User: How does a small protein grip a site made of exposed strands, where backbone groups need hydrogen-bond partners and greasy side chains lie among polar ones? The target is an NPC2-like protein from Meliponini, the stingless bees, and the binder has 73 residues.

Target sequence: MSKTVCELIPNTNTTIKIGFTIDKDVSKVTAVVHGIIMNISIPFPLPNPNACETADSGIQCPLKKGDTLYYKNTLTVLKSYPKVNVIVKWQLKDENNEDIICVLIPSRIK

Starting binder: MLKKISLKDLSKLDFKEPISEDDFPEEFAVTVEINGKPMPAIRLRKIGNKTIGYLYYKKDGKIILGKFFIVID

Folding the sequences together gives this model.
């Protein structure tokens, strides 16, 4: 609840919604997530990284420049995750593996 | 001239600075909700050889905070 820190609670599902306006036409949207701890990027594998093929993701491909979208996903925060401060880097990548968006969310795993 | 901020210093950003909507185009905005609760976020965008950070927070249809900066390694 502090000024800028998202709290991630082990053994819970955390829902994220990212609203943005796309600035290019894309045909594929792949989600890639990392946790940044002490300047080290650690991959956070998603079970459903292809947003076009994920039900209720808020993404229906193809996307056109100027579309405003609300990307949605649910993460399970595992009890085994270290209880540290982490910057969550959430990327959506196009068919050329180039960023559609890249969002940093300062967080704490409780 | 944009401020230069390292990745490790991003958690030190002041999310309480006032902004003007006229100075922050809506198409660059990003909104983040965690469990339905709006959260401040930083959008990174590569423009040329620079990475530009957009510090953005929108709540109840109003922009609370917006700031641009250059991210350095």
């Amino acid at each position: 609840m502090s000024k800028t820190v998202c709290e991630l609670i082990p053994n819970t599902n955390t829902t994220i919604k990212i609203g943005f306006t796309i600035d290019k036409d894309v045909s594929k949207v792949t989600a890639v997530v990392h946790g940044i701890i002490m300047n080290i990027s650690i991959p956070f594998p998603l079970p459903n990284p292809n947003a076009c093929e994920t039900a209720d993701s808020g993404i229906q491909c193809p996307l056109k420049k100027g579309d405003t979208l609300y990307y949605k996903n649910t993460l399970t925060v595992l009890k085994s995750y270290p209880k540290v401060n982490v910057i969550v880097k959430w990327q959506l990548k196009d068919e050329n593996n180039e960023d559609i968006i890249c969002v940093l969310i300062p967080s704490r795993i409780k | 001239m944009l401020k230069k901020i390292s990745l490790k210093d991003l958690s030190k950003l002041d999310f309480k600075e006032p902004i003007s909507e006229d100075d922050f185009p809506e198409e660059f905005a990003v909104t983040v909700e965690i469990n339905g609760k709006p959260m401040p976020a930083i959008r990174l965008r590569k423009i040329g050889n620079k990475t530009i950070g957009y510090l953005y927070y929108k709540k109840d249809g109003k922009i609370i905070l917006g700031k641009f900066f250059i991210v350095i390694d």

Expert: The starting binder pairs backbones with two stretches of the target, T15 to G19 and C102 to L104, while its side chains cover nonpolar residues such as the target's C6 and I16. All structures and outcomes here are model predictions, untested by experiment. Each mutant is compared with the baseline, the best binder so far.

User: If the binder gets V to I at position 30, what do you anticipate for binding?

Expert: Essentially no predicted change. The binder's V30 only grazes target I18, G19 and V103. The longer isoleucine settles against V103, but that brings no clear benefit, so the baseline stands.

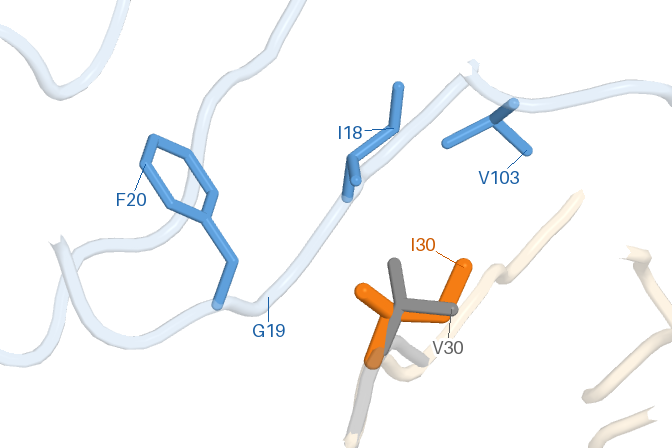
V to I at position 30 beside target I18, G19, F20 and V103, with the old side chain gray, the new one orange and target residues blue. In every panel, a dashed line is a polar contact in that particular model; the text counts only contacts that most of the models share.

User: Do F to M at position 15, E to K at 33, I to V at 34 and M to I at 39 together enhance binding?

Expert: No, predicted binding falls sharply. The original residues touch target T4, K17, I16 and C6, but the mutant cannot be placed reliably. A lysine facing target K17 might be repelled, and valine might cover less surface, though no single swap can be blamed.

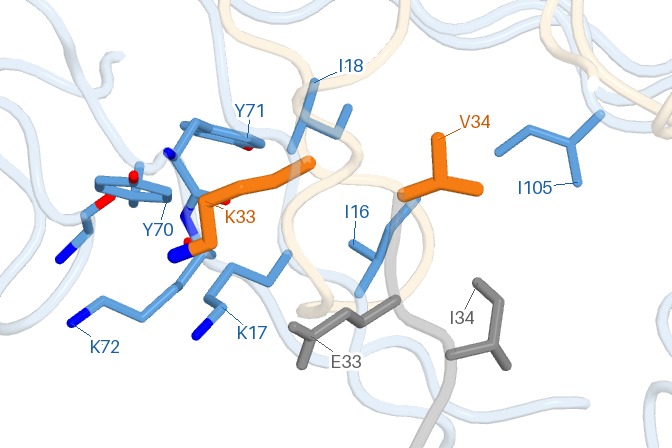
I to V at position 34 and E to K at 33, laid onto the baseline pose, with target residues including I16, K17 and I18.

User: Does L to I at position 44 make a weaker or stronger partner?

Expert: Apparently neither, as modelled. Isoleucine keeps leucine's backbone hydrogen bond to target C102 and its packing against C102 and L104. Either branched shape seems to serve, and leucine stays.

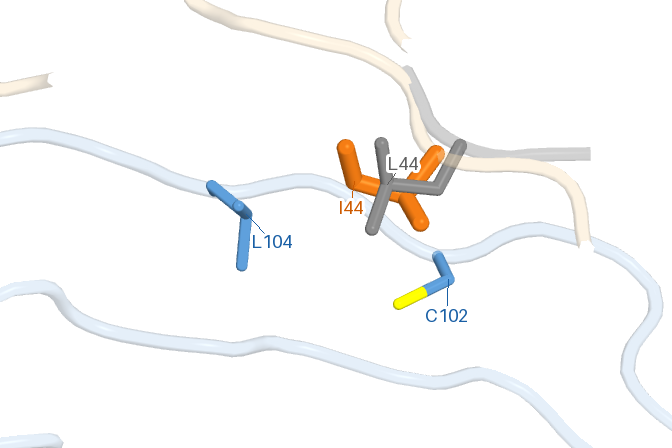
L to I at position 44, with target C102 and L104.

User: What would you expect from L to I at position 10, L to W at 13, F to Y at 28 and M to V at 39?

Expert: A large predicted improvement, making this the new baseline. Binder position 10 goes from brushing target L104 to resting against I87 and P106. The binder's V39 keeps the contact with target C6, while W13 and Y28 make no lasting contact. The binder's F15 also moves from target T4 to P106, and its V32 meets target I16. Better nonpolar coverage is a plausible cause, but the swaps share the credit.

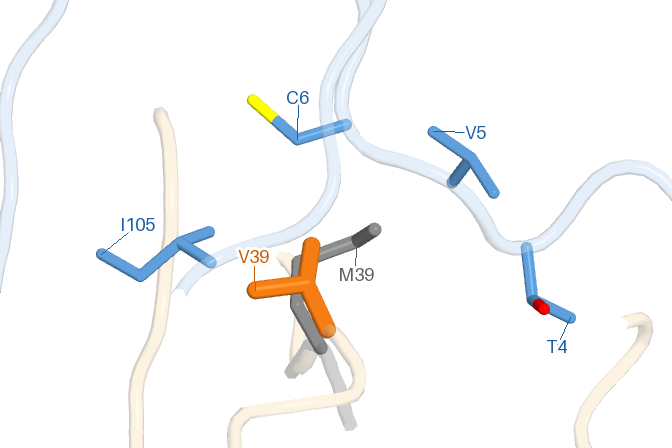
M to V at position 39, with target T4, V5, C6 and I105.

User: Is binding enhanced by S to I at position 11, I to V at 34, P to A at 40 and R to V at 43?

Expert: No, it is predicted to drop steeply, and no dependable pose emerges. In the baseline, the binder's I34 covers target C6 and I16, P40 lies against target T4, and S11 and R43 make only glancing contacts. Both mutants with V34 lose their pose, which is suggestive, but other swaps accompany it each time.

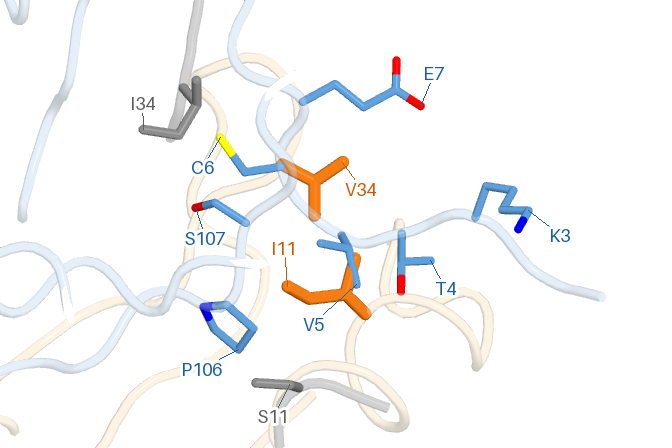
I to V at position 34 and S to I at 11, laid onto the baseline pose, with target residues including T4, C6 and P106.

User: Is the partner weaker or stronger with L to M at position 44?

Expert: Much weaker, the prediction suggests. Methionine keeps the same backbone bond and packing at target C102 and L104, so the contacts don't explain it. Since isoleucine is tolerated, this spot may prefer a compact, branched side chain to a flexible one.

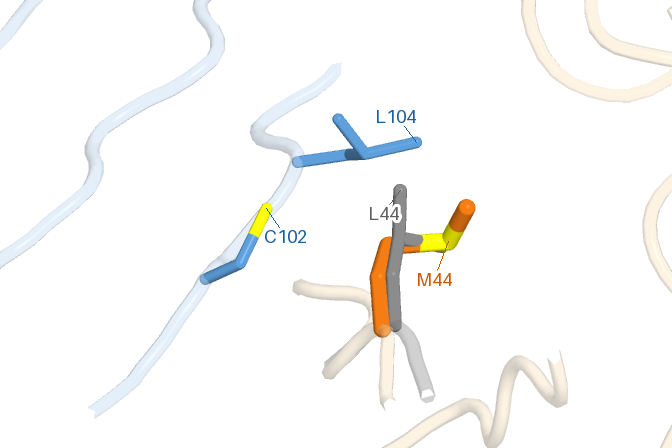
L to M at position 44, with target C102 and L104.

User: What do you anticipate from L to I at position 7, F to Q at 15, V to A at 39 and A to L at 41?

Expert: A large predicted decline. Binder positions 7, 15 and 39 let go of target I87, P106 and C6 respectively, and position 41 still only skims the surface. The pose shifts, and despite some new contacts, the binder's L44 loses its backbone bond to target C102. Losing several nonpolar anchors at once probably lets the binder slide.

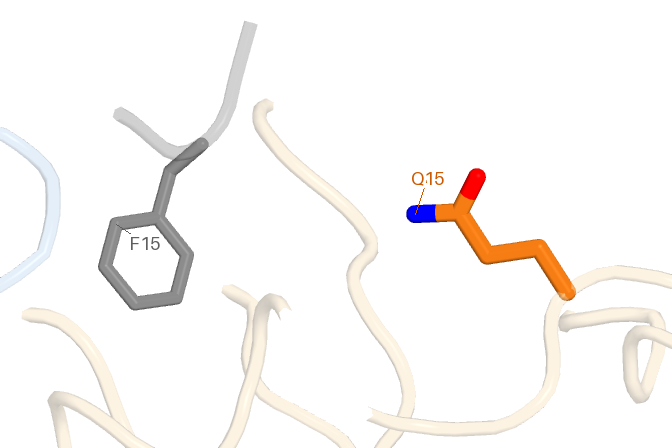
F to Q at position 15, with the old binder laid onto the new pose and no target residue near enough to draw.

User: Do N to L at position 35, R to F at 43, K to N at 59 and D to N at 73 enhance binding?

Expert: No, they greatly reduce it in the model. Leucine at 35 keeps backbone bonds to target T15 but cannot make asparagine's side-chain bonds. The binder's F43 gains target I101, while its V39 loses target C6. Neither N59 nor N73 holds the target. The lost polar bonds may matter, but their effect isn't isolated.

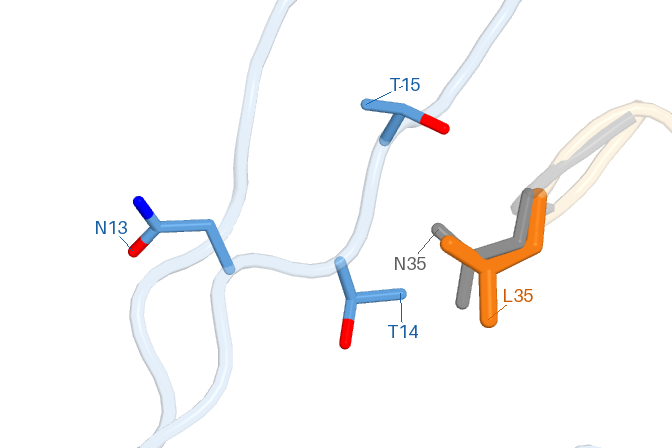
N to L at position 35, with target N13, T14 and T15.

User: Weaker or stronger with S to W at position 11, K to L at 16, E to L at 33 and G to K at 36?

Expert: Far weaker, by prediction, with no trustworthy pose. In the baseline, the binder's E33 pairs with target K17, S11 and G36 lie lightly against the target, and K16 has no steady contact. Enlarging the small residues could crowd the interface, but the cause is unresolved.

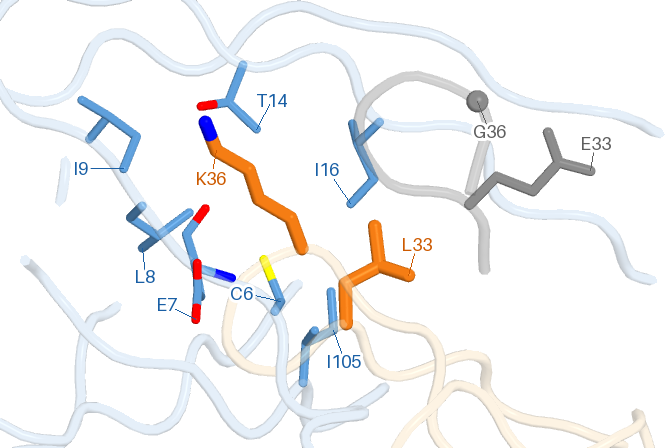
E to L at position 33 and G to K at 36, laid onto the baseline pose, with target residues including C6, T14 and I16.

User: What would P to F at position 40 do to binding?

Expert: A large decline is predicted. Both residues lie against target T4, so the contacts offer no explanation. Proline's ring restricts the backbone and may hold this binder loop in shape.

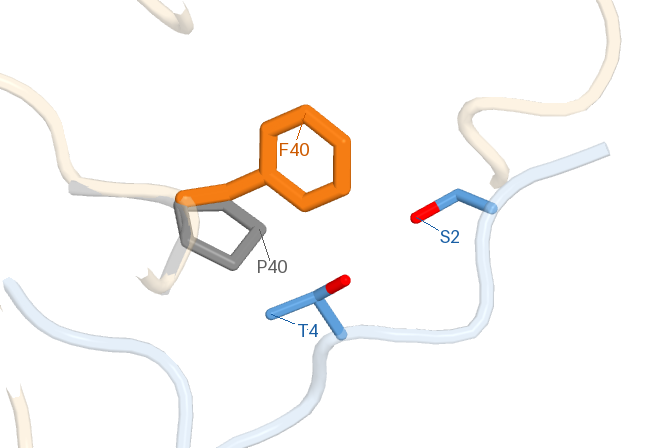
P to F at position 40, with target S2 and T4.

User: Does binding improve with I to W at position 10, E to D at 33, G to T at 36 and K to H at 59?

Expert: No, predicted binding is reduced. The binder's W10 adds target V5 and N85 to I87 and P106, and D33 forms a salt bridge with target K17. T36 loses a faint touch on target T15, and H59 stays clear. The added contacts don't account for the decline.

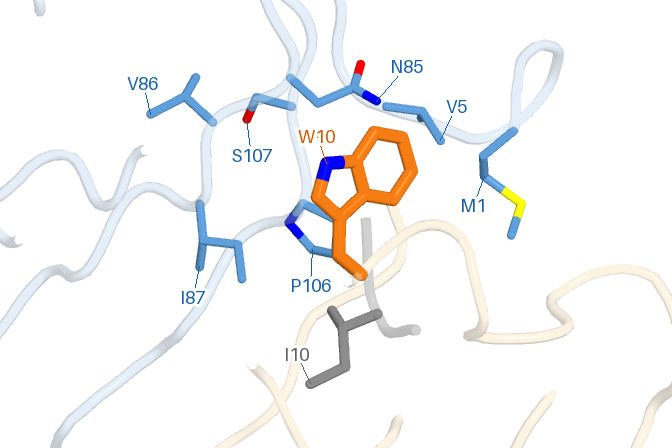
I to W at position 10, with target residues including V5, N85, I87 and P106.

User: Do L to F at position 7, V to M at 30, T to L at 31 and A to F at 41 make a weaker or stronger partner?

Expert: Weaker, it appears from the model. The binder's M30 spreads from target V103 to F20 and I101, F41 also meets V103, and L31 keeps the backbone bond to target G19. However, F7 trades target I87 for I36 and L104, and the binder's I10 loses I87 too. Uncovering I87 may outweigh the gains.

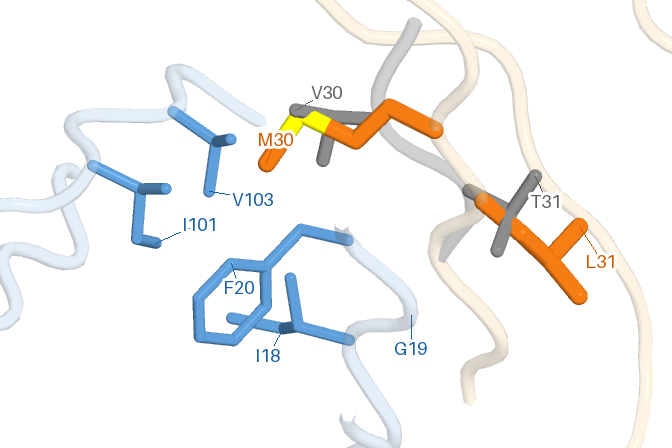
V to M at position 30 and T to L at 31, with target I18, G19, F20, I101 and V103.

User: What do you expect from R to V at position 43 alone?

Expert: A large predicted decline. Arginine skirts target D23 and I100 to V103. Valine sits against I101, but the binder's V39 loses target C6, as in the F43 mutant. Arginine's charge near D23 may help, or its replacement may subtly reseat the binder. This swap could also account for much of the earlier loss in the mutant containing it.

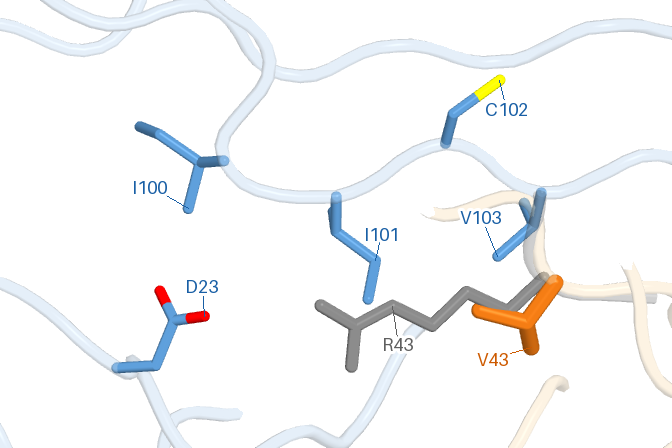
R to V at position 43, with target D23 and I100 to V103.

User: Does L to Y at position 7 enhance binding?

Expert: Yes, predicted binding improves, and this becomes the baseline. Tyrosine keeps leucine's contact with target I87 and adds I36 and L104, while the binder's D14 gains a backbone hydrogen bond to target T4. The ring seems to span the nonpolar patch, whereas the I7 and F7 mutants, with their other swaps, both give up I87.

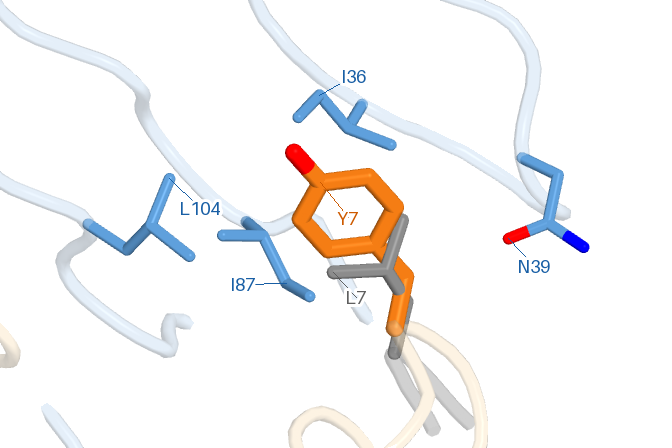
L to Y at position 7, with target I36, N39, I87 and L104.

User: Is E to Y at position 27 weaker or stronger?

Expert: Much weaker, as computed. Either residue only brushes target T21. Elsewhere the binder's R45 gains a salt bridge to target D23, but its I10 loses target P106 and its D14 loses the bond to T4. The effect seems indirect.

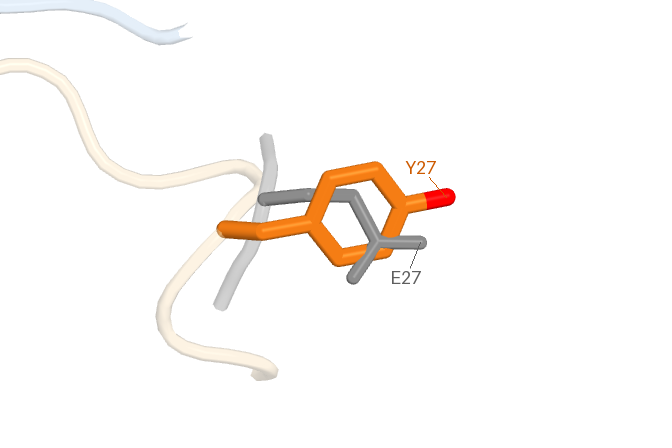
E to Y at position 27, with no target residue near enough to draw.

User: And what do you anticipate from D to E at position 73?

Expert: Essentially no predicted change. The longer acid gives up the hydrogen bond to target N39, and the binder's D14 loses its bond to target T4, so neither bond looks essential. Aspartate stays.

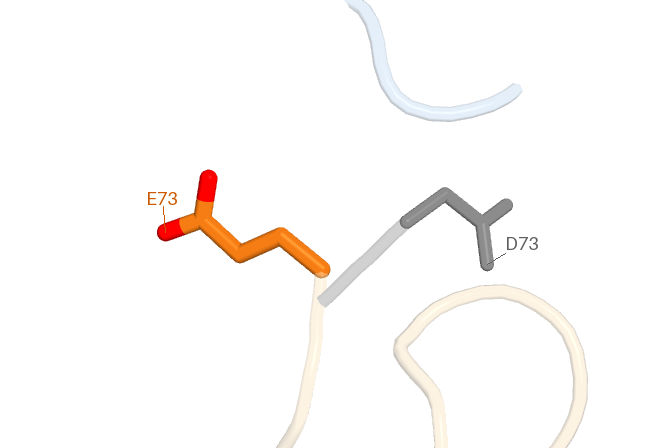
D to E at position 73, with the old binder laid onto the new pose and no target residue near enough to draw.

User: Which binder comes out best, and what does this target want?

Expert: The best carries Y7, I10, W13, Y28 and V39. It is predicted to bind far better than the start, with a confidently modelled interface.

Best binder: MLKKISYKDISKWDFKEPISEDDFPEEYAVTVEINGKPVPAIRLRKIGNKTIGYLYYKKDGKIILGKFFIVID

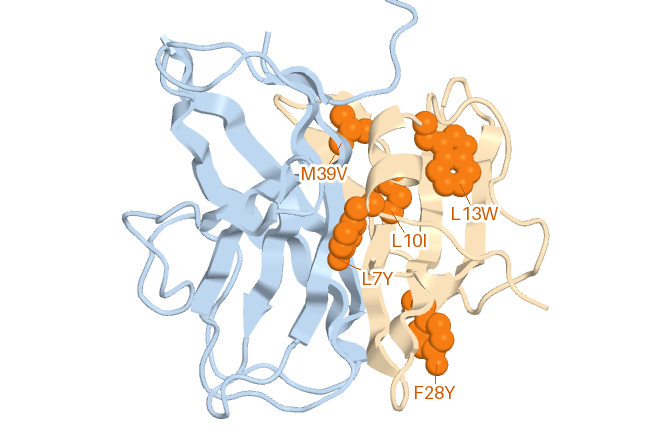
The whole final complex, with the target pale blue, the binder pale orange and side chains that differ from the start as orange spheres.

The predictions favor backbone pairing from binder positions 31, 33 and 35 to target G19, K17 and T15, and from 42 and 44 to target L104 and C102. Asparagine at 35 adds side-chain bonds to T15.

Around that pairing, they favor well-fitted nonpolar surfaces. The binder's Y7 spans target I36, I87 and L104, with I10 and F15 covering target P106. Its V32, I34 and V39 cover target I16 and C6, and leucine or isoleucine suits position 44. Tyrosine at 7 is the only gain traced to a single swap.

They also favor keeping the binder's E27, P40 and R43, and avoiding Y27, F40, V43 and M44, each costly on its own. Grouped swaps hint that uncovering target I87 or C6 is harmful, and that bulkier side chains with extra contacts do not by themselves improve predicted binding.